# Side-chain changes in a minibinder against a Burkholderiales protein-tyrosine-phosphatase

The target is a protein-tyrosine-phosphatase from Burkholderiales, and the starting design is a 77-residue helical minibinder. All structures and outcomes described here come from computational prediction and assessment of the interface, not from measurement.

Target sequence: MTGPMTTPPSILLVCIGNRVRSPLAQGFLRAELDSAGLTHVRVDSAGTNVWPGGEPPEREAIFEAARAGIPIEHLRSRELTEADFDSHSQVLAMDWDSHALAEAMAPAEHRHKIGHLAHFARREKVTTIPDPAATGYARTLACIQDACEGWVVKHLVRRPTR

Starting design: SEELLRFFEEHAARFLNPKERRIAYRLIREGEYEVLLNYLGYLERDAYPYNPRKARAVKKVIKFLRRFIKKVRRELQ

Predicted structure:
């Protein structure tokens, strides 16, 4: 089901650098949405503290996503801006640090849009998407996949009625 | 508030880069003290390994801000 204002959902995934967790989440959510027939939902990613910007995802993130059939090498890191809170209906952070930074940047009227991707996980018992540097990519991708599936189940029908 | 603004300027502002200062000043001006508290918490944690003086300065503002928030909440009762 689309949002109450008939505007198609638009989801922004954020982490600190926009080179690992958020581009992975972007790719996996896009794939899950496409598989569910929800091609009108827009997905993008950004970073809460990006320097210098315009960088591809880290090499290992590209490799691991490609192994899962999800190409992300074309994505480029960019900094989250205030305008992103106008243009997206949800802003989903990978961890508490990126959540705090997004919240600080957001205009007050848009802060309600900010949440955690991990809150949609149904099988993995997590409060954040783990950093692959700490847990390895297998754990991180399992959490991302679970949360993306949970998002689709919870928020949108498999095919929109309109 | 002017009291929080003076304390921030006296103790922490010089340790923050221009972007960090703009965000903090905006949050002070807006009265978004819980959002500011979370933001300053991040700045302290991020600074700790490399700039412990910045981390300590930010921590002073965090402590002041917590007391300030309690005072404001009491006055609203």
């Amino acid at each position: 089901m689309t949002g109450p204002m008939t505007t198609p959902p638009s989801i922004l995934l954020v982490c600190i650098g926009n080179r690992v967790r958020s581009p992975l989440a972007q790719g996996f959510l896009r794939a899950e949405l496409d598989s569910a027939g929800l091609t009108h939902v827009r997905v993008d990613s950004a970073g809460t503290n990006v320097w210098p910007g315009g960088e591809p995802p880290e090499r290992e993130a590209i490799f691991e996503a490609a192994r899962a059939g999800i190409p992300i090498e074309h994505l480029r890191s960019r900094e989250l801006t205030e305008a992103d809170f106008d243009s997206h209906s949800q802003v989903l952070a990978m961890d508490w640090d990126s959540h705090a930074l997004a919240e600080a940047m957001a205009p007050a009227e848009h802060r309600h849009k900010i949440g955690h991707l991990a809150h949609f996980a149904r099988r993995e018992k997590v409060t954040t998407i783990p950093d692959p540097a700490a847990t390895g990519y297998a754990r991180t991708l399992a959490c991302i996949q679970d949360a993306c599936e949970g998002w689709v189940v919870k928020h949108l029908v498999r095919r929109p009625t309109r | 508030s002017e009291e929080l603004l003076r304390f921030f300027e006296e103790h922490a502002a010089r340790f923050l880069n221009p972007k960090e200062r703009r965000i903090a000043y905006r949050l002070i001006r807006e009265g978004e003290y819980e959002v500011l508290l979370n933001y300053l918490g991040y700045l302290e944690r991020d600074a700790y390994p490399y700039n412990p003086r910045k981390a300590r300065a930010v921590k002073k503002v965090i402590k002041f801000l917590r007391r300030f928030i309690k005072k404001v909440r009491r006055e609203l009762q």

The binder lays its second and third helices against a target helix that includes Asp97 to Met105. Binder Ile23, Leu27, Val35 and Tyr39 gather around target Ala104, while binder Tyr42 rests on target Asp97 and Leu101. Salt bridges surround this patch, reaching target Glu79, Glu82, Asp97 and Arg111. Each mutant is built from, and compared with, the best design so far, called the template. Changes always refer to the binder.

## The edge facing target Arg111

The first mutant is R26Y+E30S+Y42F. On helix 2, Arg26 forms a salt bridge with target Glu82 and hydrogen bonds to the backbone of Ala104 and Met105, despite lying near the like-charged Arg111. Binder Glu30 pairs with that arginine, and Tyr42 on helix 3 touches target Asp97 and Leu101. The modelled interaction gets much weaker, and no reliable binding position emerges. Losing two charged partners may be responsible, but the three changes cannot be separated.

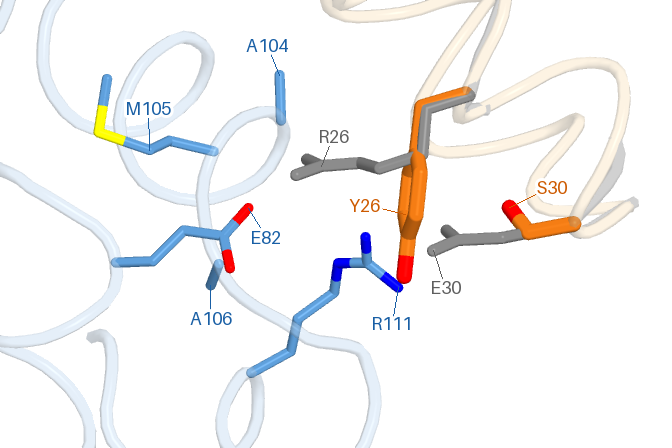
R26Y and E30S laid onto the earlier pose, with old side chains in gray, new ones in orange, and target Glu82, Ala104, Met105, Ala106 and Arg111 in blue. These views use one predicted model apiece and draw its polar contacts as dashes; some don't hold up in repeat predictions, and the text doesn't count them.

E32D shortens a loop residue that both lies against target Arg111 and forms a salt bridge with it. The modelled interaction is essentially unchanged, and the template stays. Asp32 keeps the bridge, although the packing and the bridge from binder Glu30 are lost. Either acid appears able to serve here.

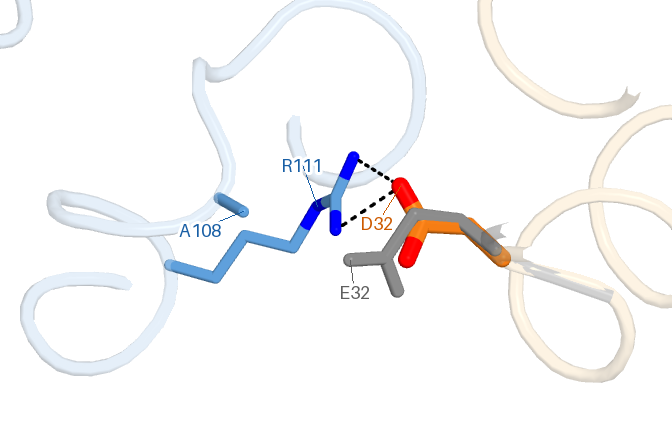
E32D beside target Ala108 and Arg111.

V35I adds a methyl group to a helix 3 residue that sits on target Glu103 and Ala104. The modelled interaction gets stronger, and this mutant becomes the template. Ile35 retains both contacts and also reaches target Arg111, which binder Glu32 now pairs with but no longer packs against. The slightly larger branched side chain probably fills the space between these target residues better.

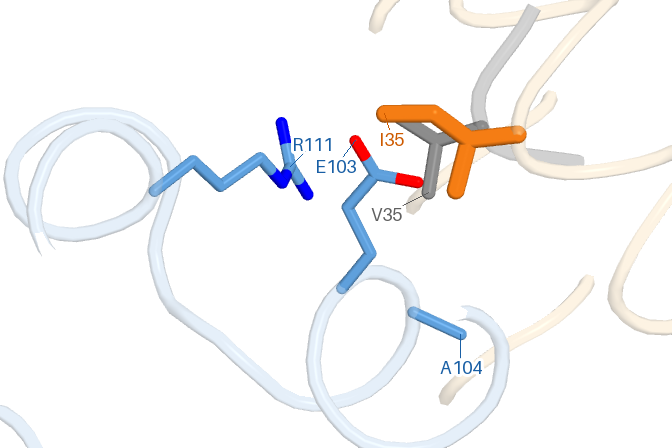
V35I with target Glu103, Ala104 and Arg111.

## Helices 2 and 3 around the central patch

Y48A removes an aromatic ring from helix 3, at a position with no persistent target contact. The modelled interaction holds steady, and the change is not kept. Alanine makes no contact either, consistent with a site outside the interface.

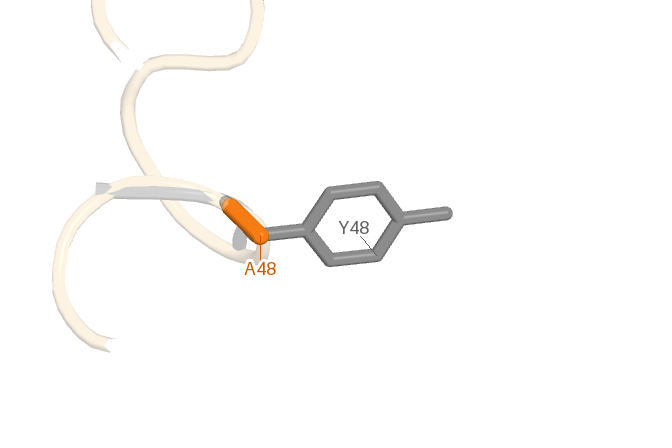
Y48A, with no target residue near enough to draw.

L27M replaces a helix 2 leucine that rests on target Ala104. The result is a weaker modelled interaction, so leucine stays. Met27 only grazes target Ala104 and Arg111, suggesting that a flexible, unbranched chain covers the small alanine less well.

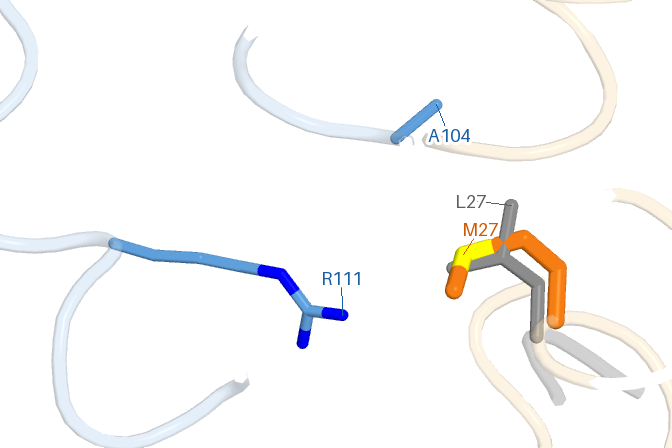
L27M with target Ala104 and Arg111.

In E32D+G41I+L43H, the loop glutamate that pairs with target Arg111 changes along with two helix 3 residues that have no regular target contact. The modelled interaction strengthens, and all three changes enter the template. Asp32 keeps its salt bridge while binder Glu30 again loses its own. Ile41 stays clear of the target, and His43 just brushes target Leu101. E32D alone was neutral on an earlier template, and replacing glycine may steady the helix, but the contacts do not explain the gain.

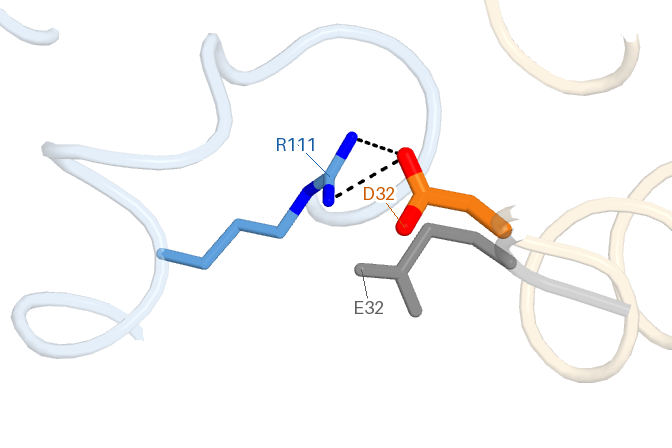
E32D with target Arg111.

R26M alters only the arginine that links target Glu82 to the backbone of Ala104 and Met105. The modelled interaction becomes far weaker, with no dependable placement of the binder, and the mutant is discarded. Methionine is long but can neither form the salt bridge nor donate those hydrogen bonds, which points to the guanidinium group as an anchor.

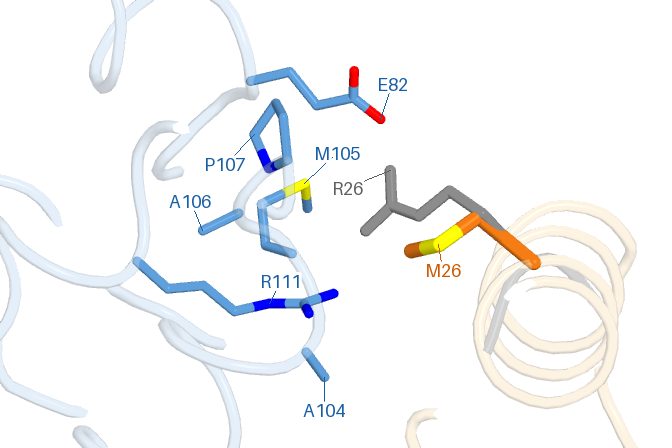
R26M laid onto the earlier pose, near target Glu82, Ala104 to Pro107, and Arg111.

R26W+I35R+Y42H changes the same arginine, the isoleucine on target Glu103, Ala104 and Arg111, and Tyr42. In this template the tyrosine hydrogen bonds to target Asn49 as well as lying on Asp97 and Leu101. A much weaker modelled interaction follows, and the template stands. The binder has no well-defined position. Loss of Arg26 could suffice, although a new positive charge beside target Arg111 and a smaller ring at position 42 may also contribute.

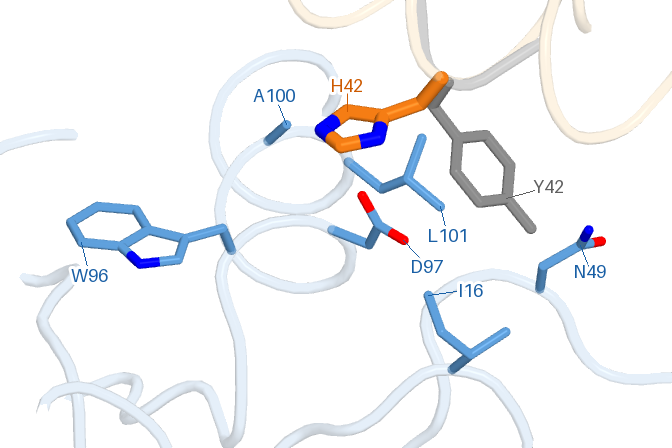
Y42H laid onto the earlier pose, among target Ile16, Asn49, Trp96, Asp97, Ala100 and Leu101.

## Helix 4

K71R exchanges one basic residue for another where the binder has no lasting contact with the target. The modelled interaction stays about the same, and lysine is retained. Arg71 likewise finds no partner on the target.

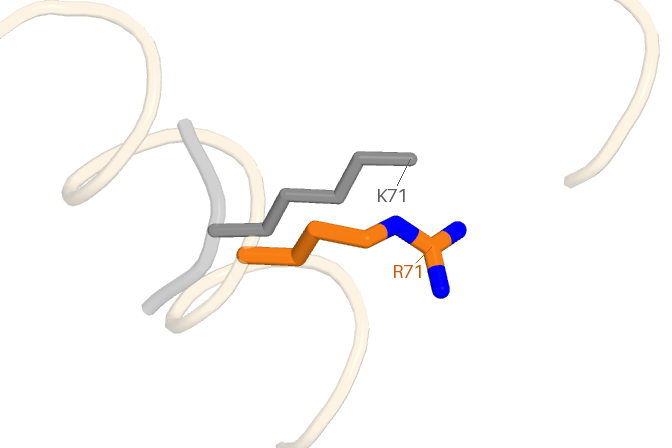
K71R, with no target residue close enough to show.

R73E reverses the charge of another helix 4 residue without a target partner. There is no appreciable shift in the modelled interaction, and the template is unaltered. Glu73 also makes no steady contact, so its charge probably matters little to the interface.

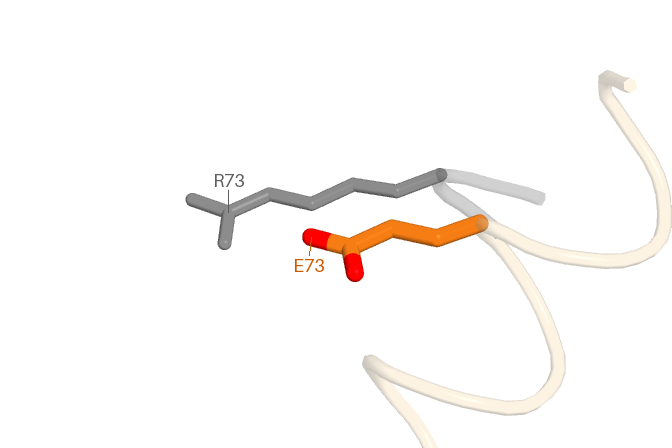
R73E, with no target residue within drawing range.

## The face toward target Ala104 and its flanks

I35W puts a large aromatic ring where isoleucine meets target Glu103, Ala104 and Arg111. The modelled interaction weakens sharply, and isoleucine remains. No trustworthy pose is obtained. A space that accepts the step from valine to isoleucine is probably too tight for tryptophan.

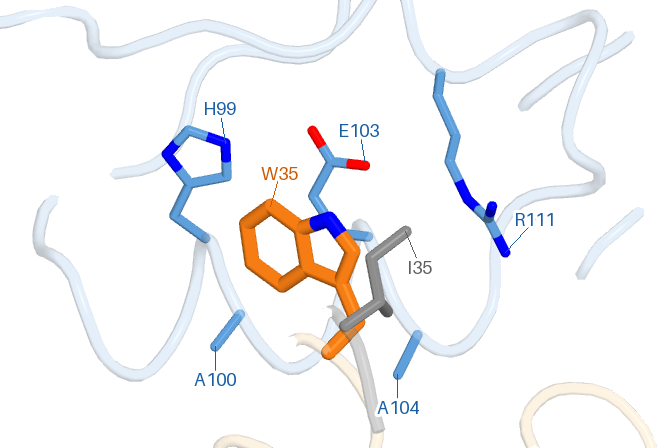
I35W with target His99, Ala100, Glu103, Ala104 and Arg111.

I23W+R26K enlarges a helix 2 residue lying on target Ala104 and substitutes lysine for the arginine that engages target Glu82 and the nearby backbone. The modelled interaction is far weaker, and neither change is kept. The prediction fails to settle on a binding position. Lysine preserves the charge but lacks arginine's spread of hydrogen bond donors, while tryptophan may crowd the interface, so either could be responsible.

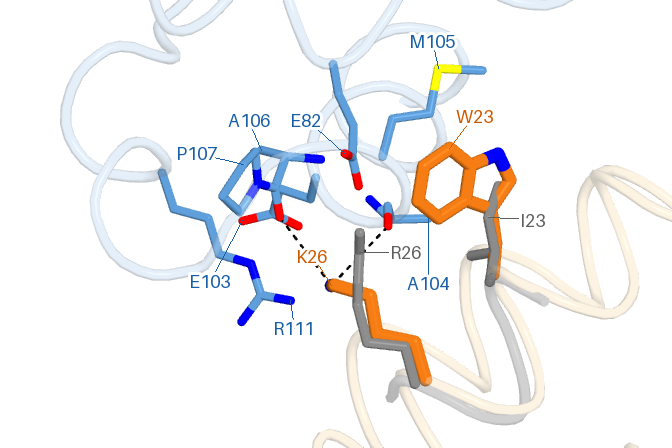
R26K and I23W with target Glu82, Glu103 to Pro107, and Arg111.

A24S+Y48A combines changes in helices 2 and 3, at positions that lack consistent target contacts. The modelled interaction gets stronger, making this mutant the template. Neither new residue engages the target, so the contacts offer no explanation. Y48A alone was neutral on an earlier template, but A24S has not been tested by itself.

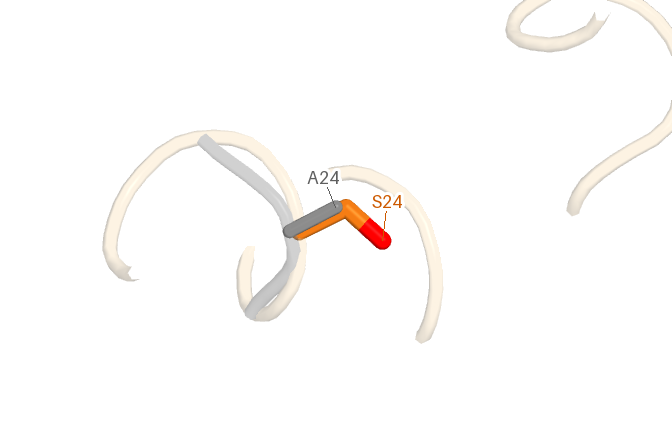
A24S, with no target residue near enough to appear.

R26L+D32T+Y42R replaces the arginine paired with target Glu82, the aspartate paired with target Arg111, and the tyrosine that now contacts target Ile16, Asn49, Asp97 and Leu101. The modelled interaction gets much weaker, and the mutant is set aside. The binder adopts a different pose, in which Leu26 skims target Leu101, Thr32 has no partner, and Arg42 lies on target Trp96 and pairs with Glu103. These new contacts apparently cannot make up for those lost.

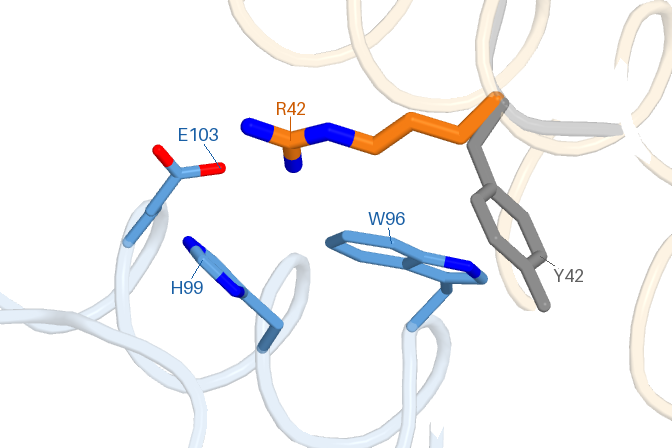
Y42R with target Trp96, His99 and Glu103, the old binder laid onto the new pose.

I23L+I35Q changes two isoleucines on target Ala104, the second of which also meets Glu103 and Arg111. The outcome is a far weaker modelled interaction, and both isoleucines stay. Leu23 still touches the alanine, whereas Gln35 keeps only its contacts with the other two target residues. A polar amide may suit this nonpolar spot poorly, though an effect of I23L cannot be excluded.

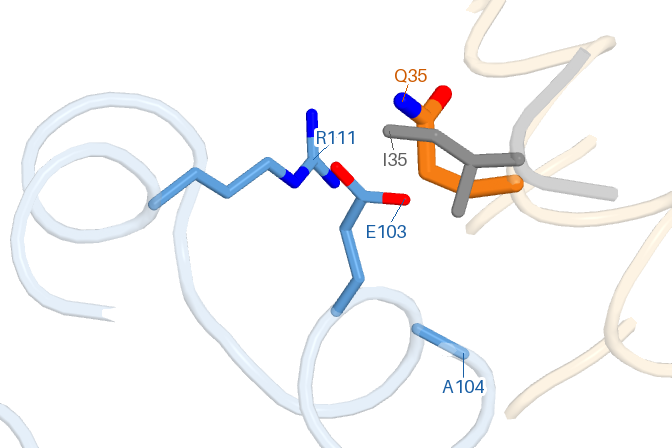
I35Q with target Glu103, Ala104 and Arg111.

K19Y replaces a helix 2 lysine that lies along target Glu79 and forms a salt bridge with it. The modelled interaction weakens greatly, so lysine is kept. The binder can no longer be placed with confidence. Tyrosine removes the complementary charge and adds a rigid ring, either of which could disturb this edge.

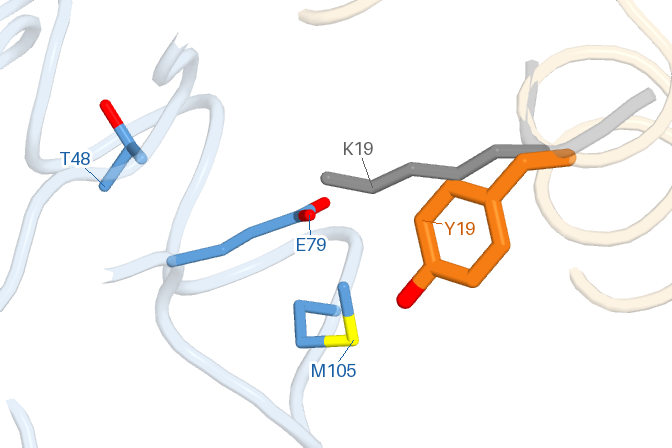
K19Y laid onto the earlier pose, near target Thr48, Glu79 and Met105.

## The resulting complex

The best design carries A24S+E32D+V35I+G41I+L43H+Y48A. Its modelled interaction is much stronger than that of the starting design, and its interface, which now includes a salt bridge from binder Arg22 to target Glu82, is predicted with confidence.

Final design: SEELLRFFEEHAARFLNPKERRISYRLIREGDYEILLNYLIYHERDAAPYNPRKARAVKKVIKFLRRFIKKVRRELQ

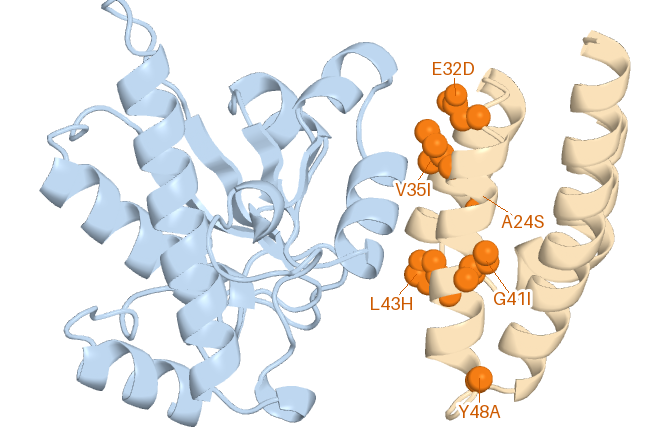
The final complex, with the target in pale blue, the binder in pale orange, and side chains that differ from the start as orange spheres.

## What the target asks of a binder

The predictions favor a close-fitting nonpolar patch around target Ala104, made of binder Ile23, Leu27, Ile35 and Tyr39. Isoleucine is preferred to valine at position 35, and leucine to methionine at 27. Binder Tyr42 extends the contact to target Ile16, Asn49, Asp97 and Leu101, although its contribution is never isolated.

Around this patch, they favor complementary charges: Arg26 for target Glu82 and the backbone of Ala104 and Met105, Lys19 for target Glu79, and an acid at position 32 for target Arg111. Binder Arg22 and Arg45 add bridges to target Glu82 and Asp97 but are untested.

The predictions argue against replacing Arg26, since every mutant lacking it fares far worse, and against tyrosine at 19 or tryptophan at 35. Polar or charged residues at 35 also look unfavorable, though they appear only in combinations. The helix 4 changes make little difference, and the gains that involve other peripheral positions supply no clear side-chain rule.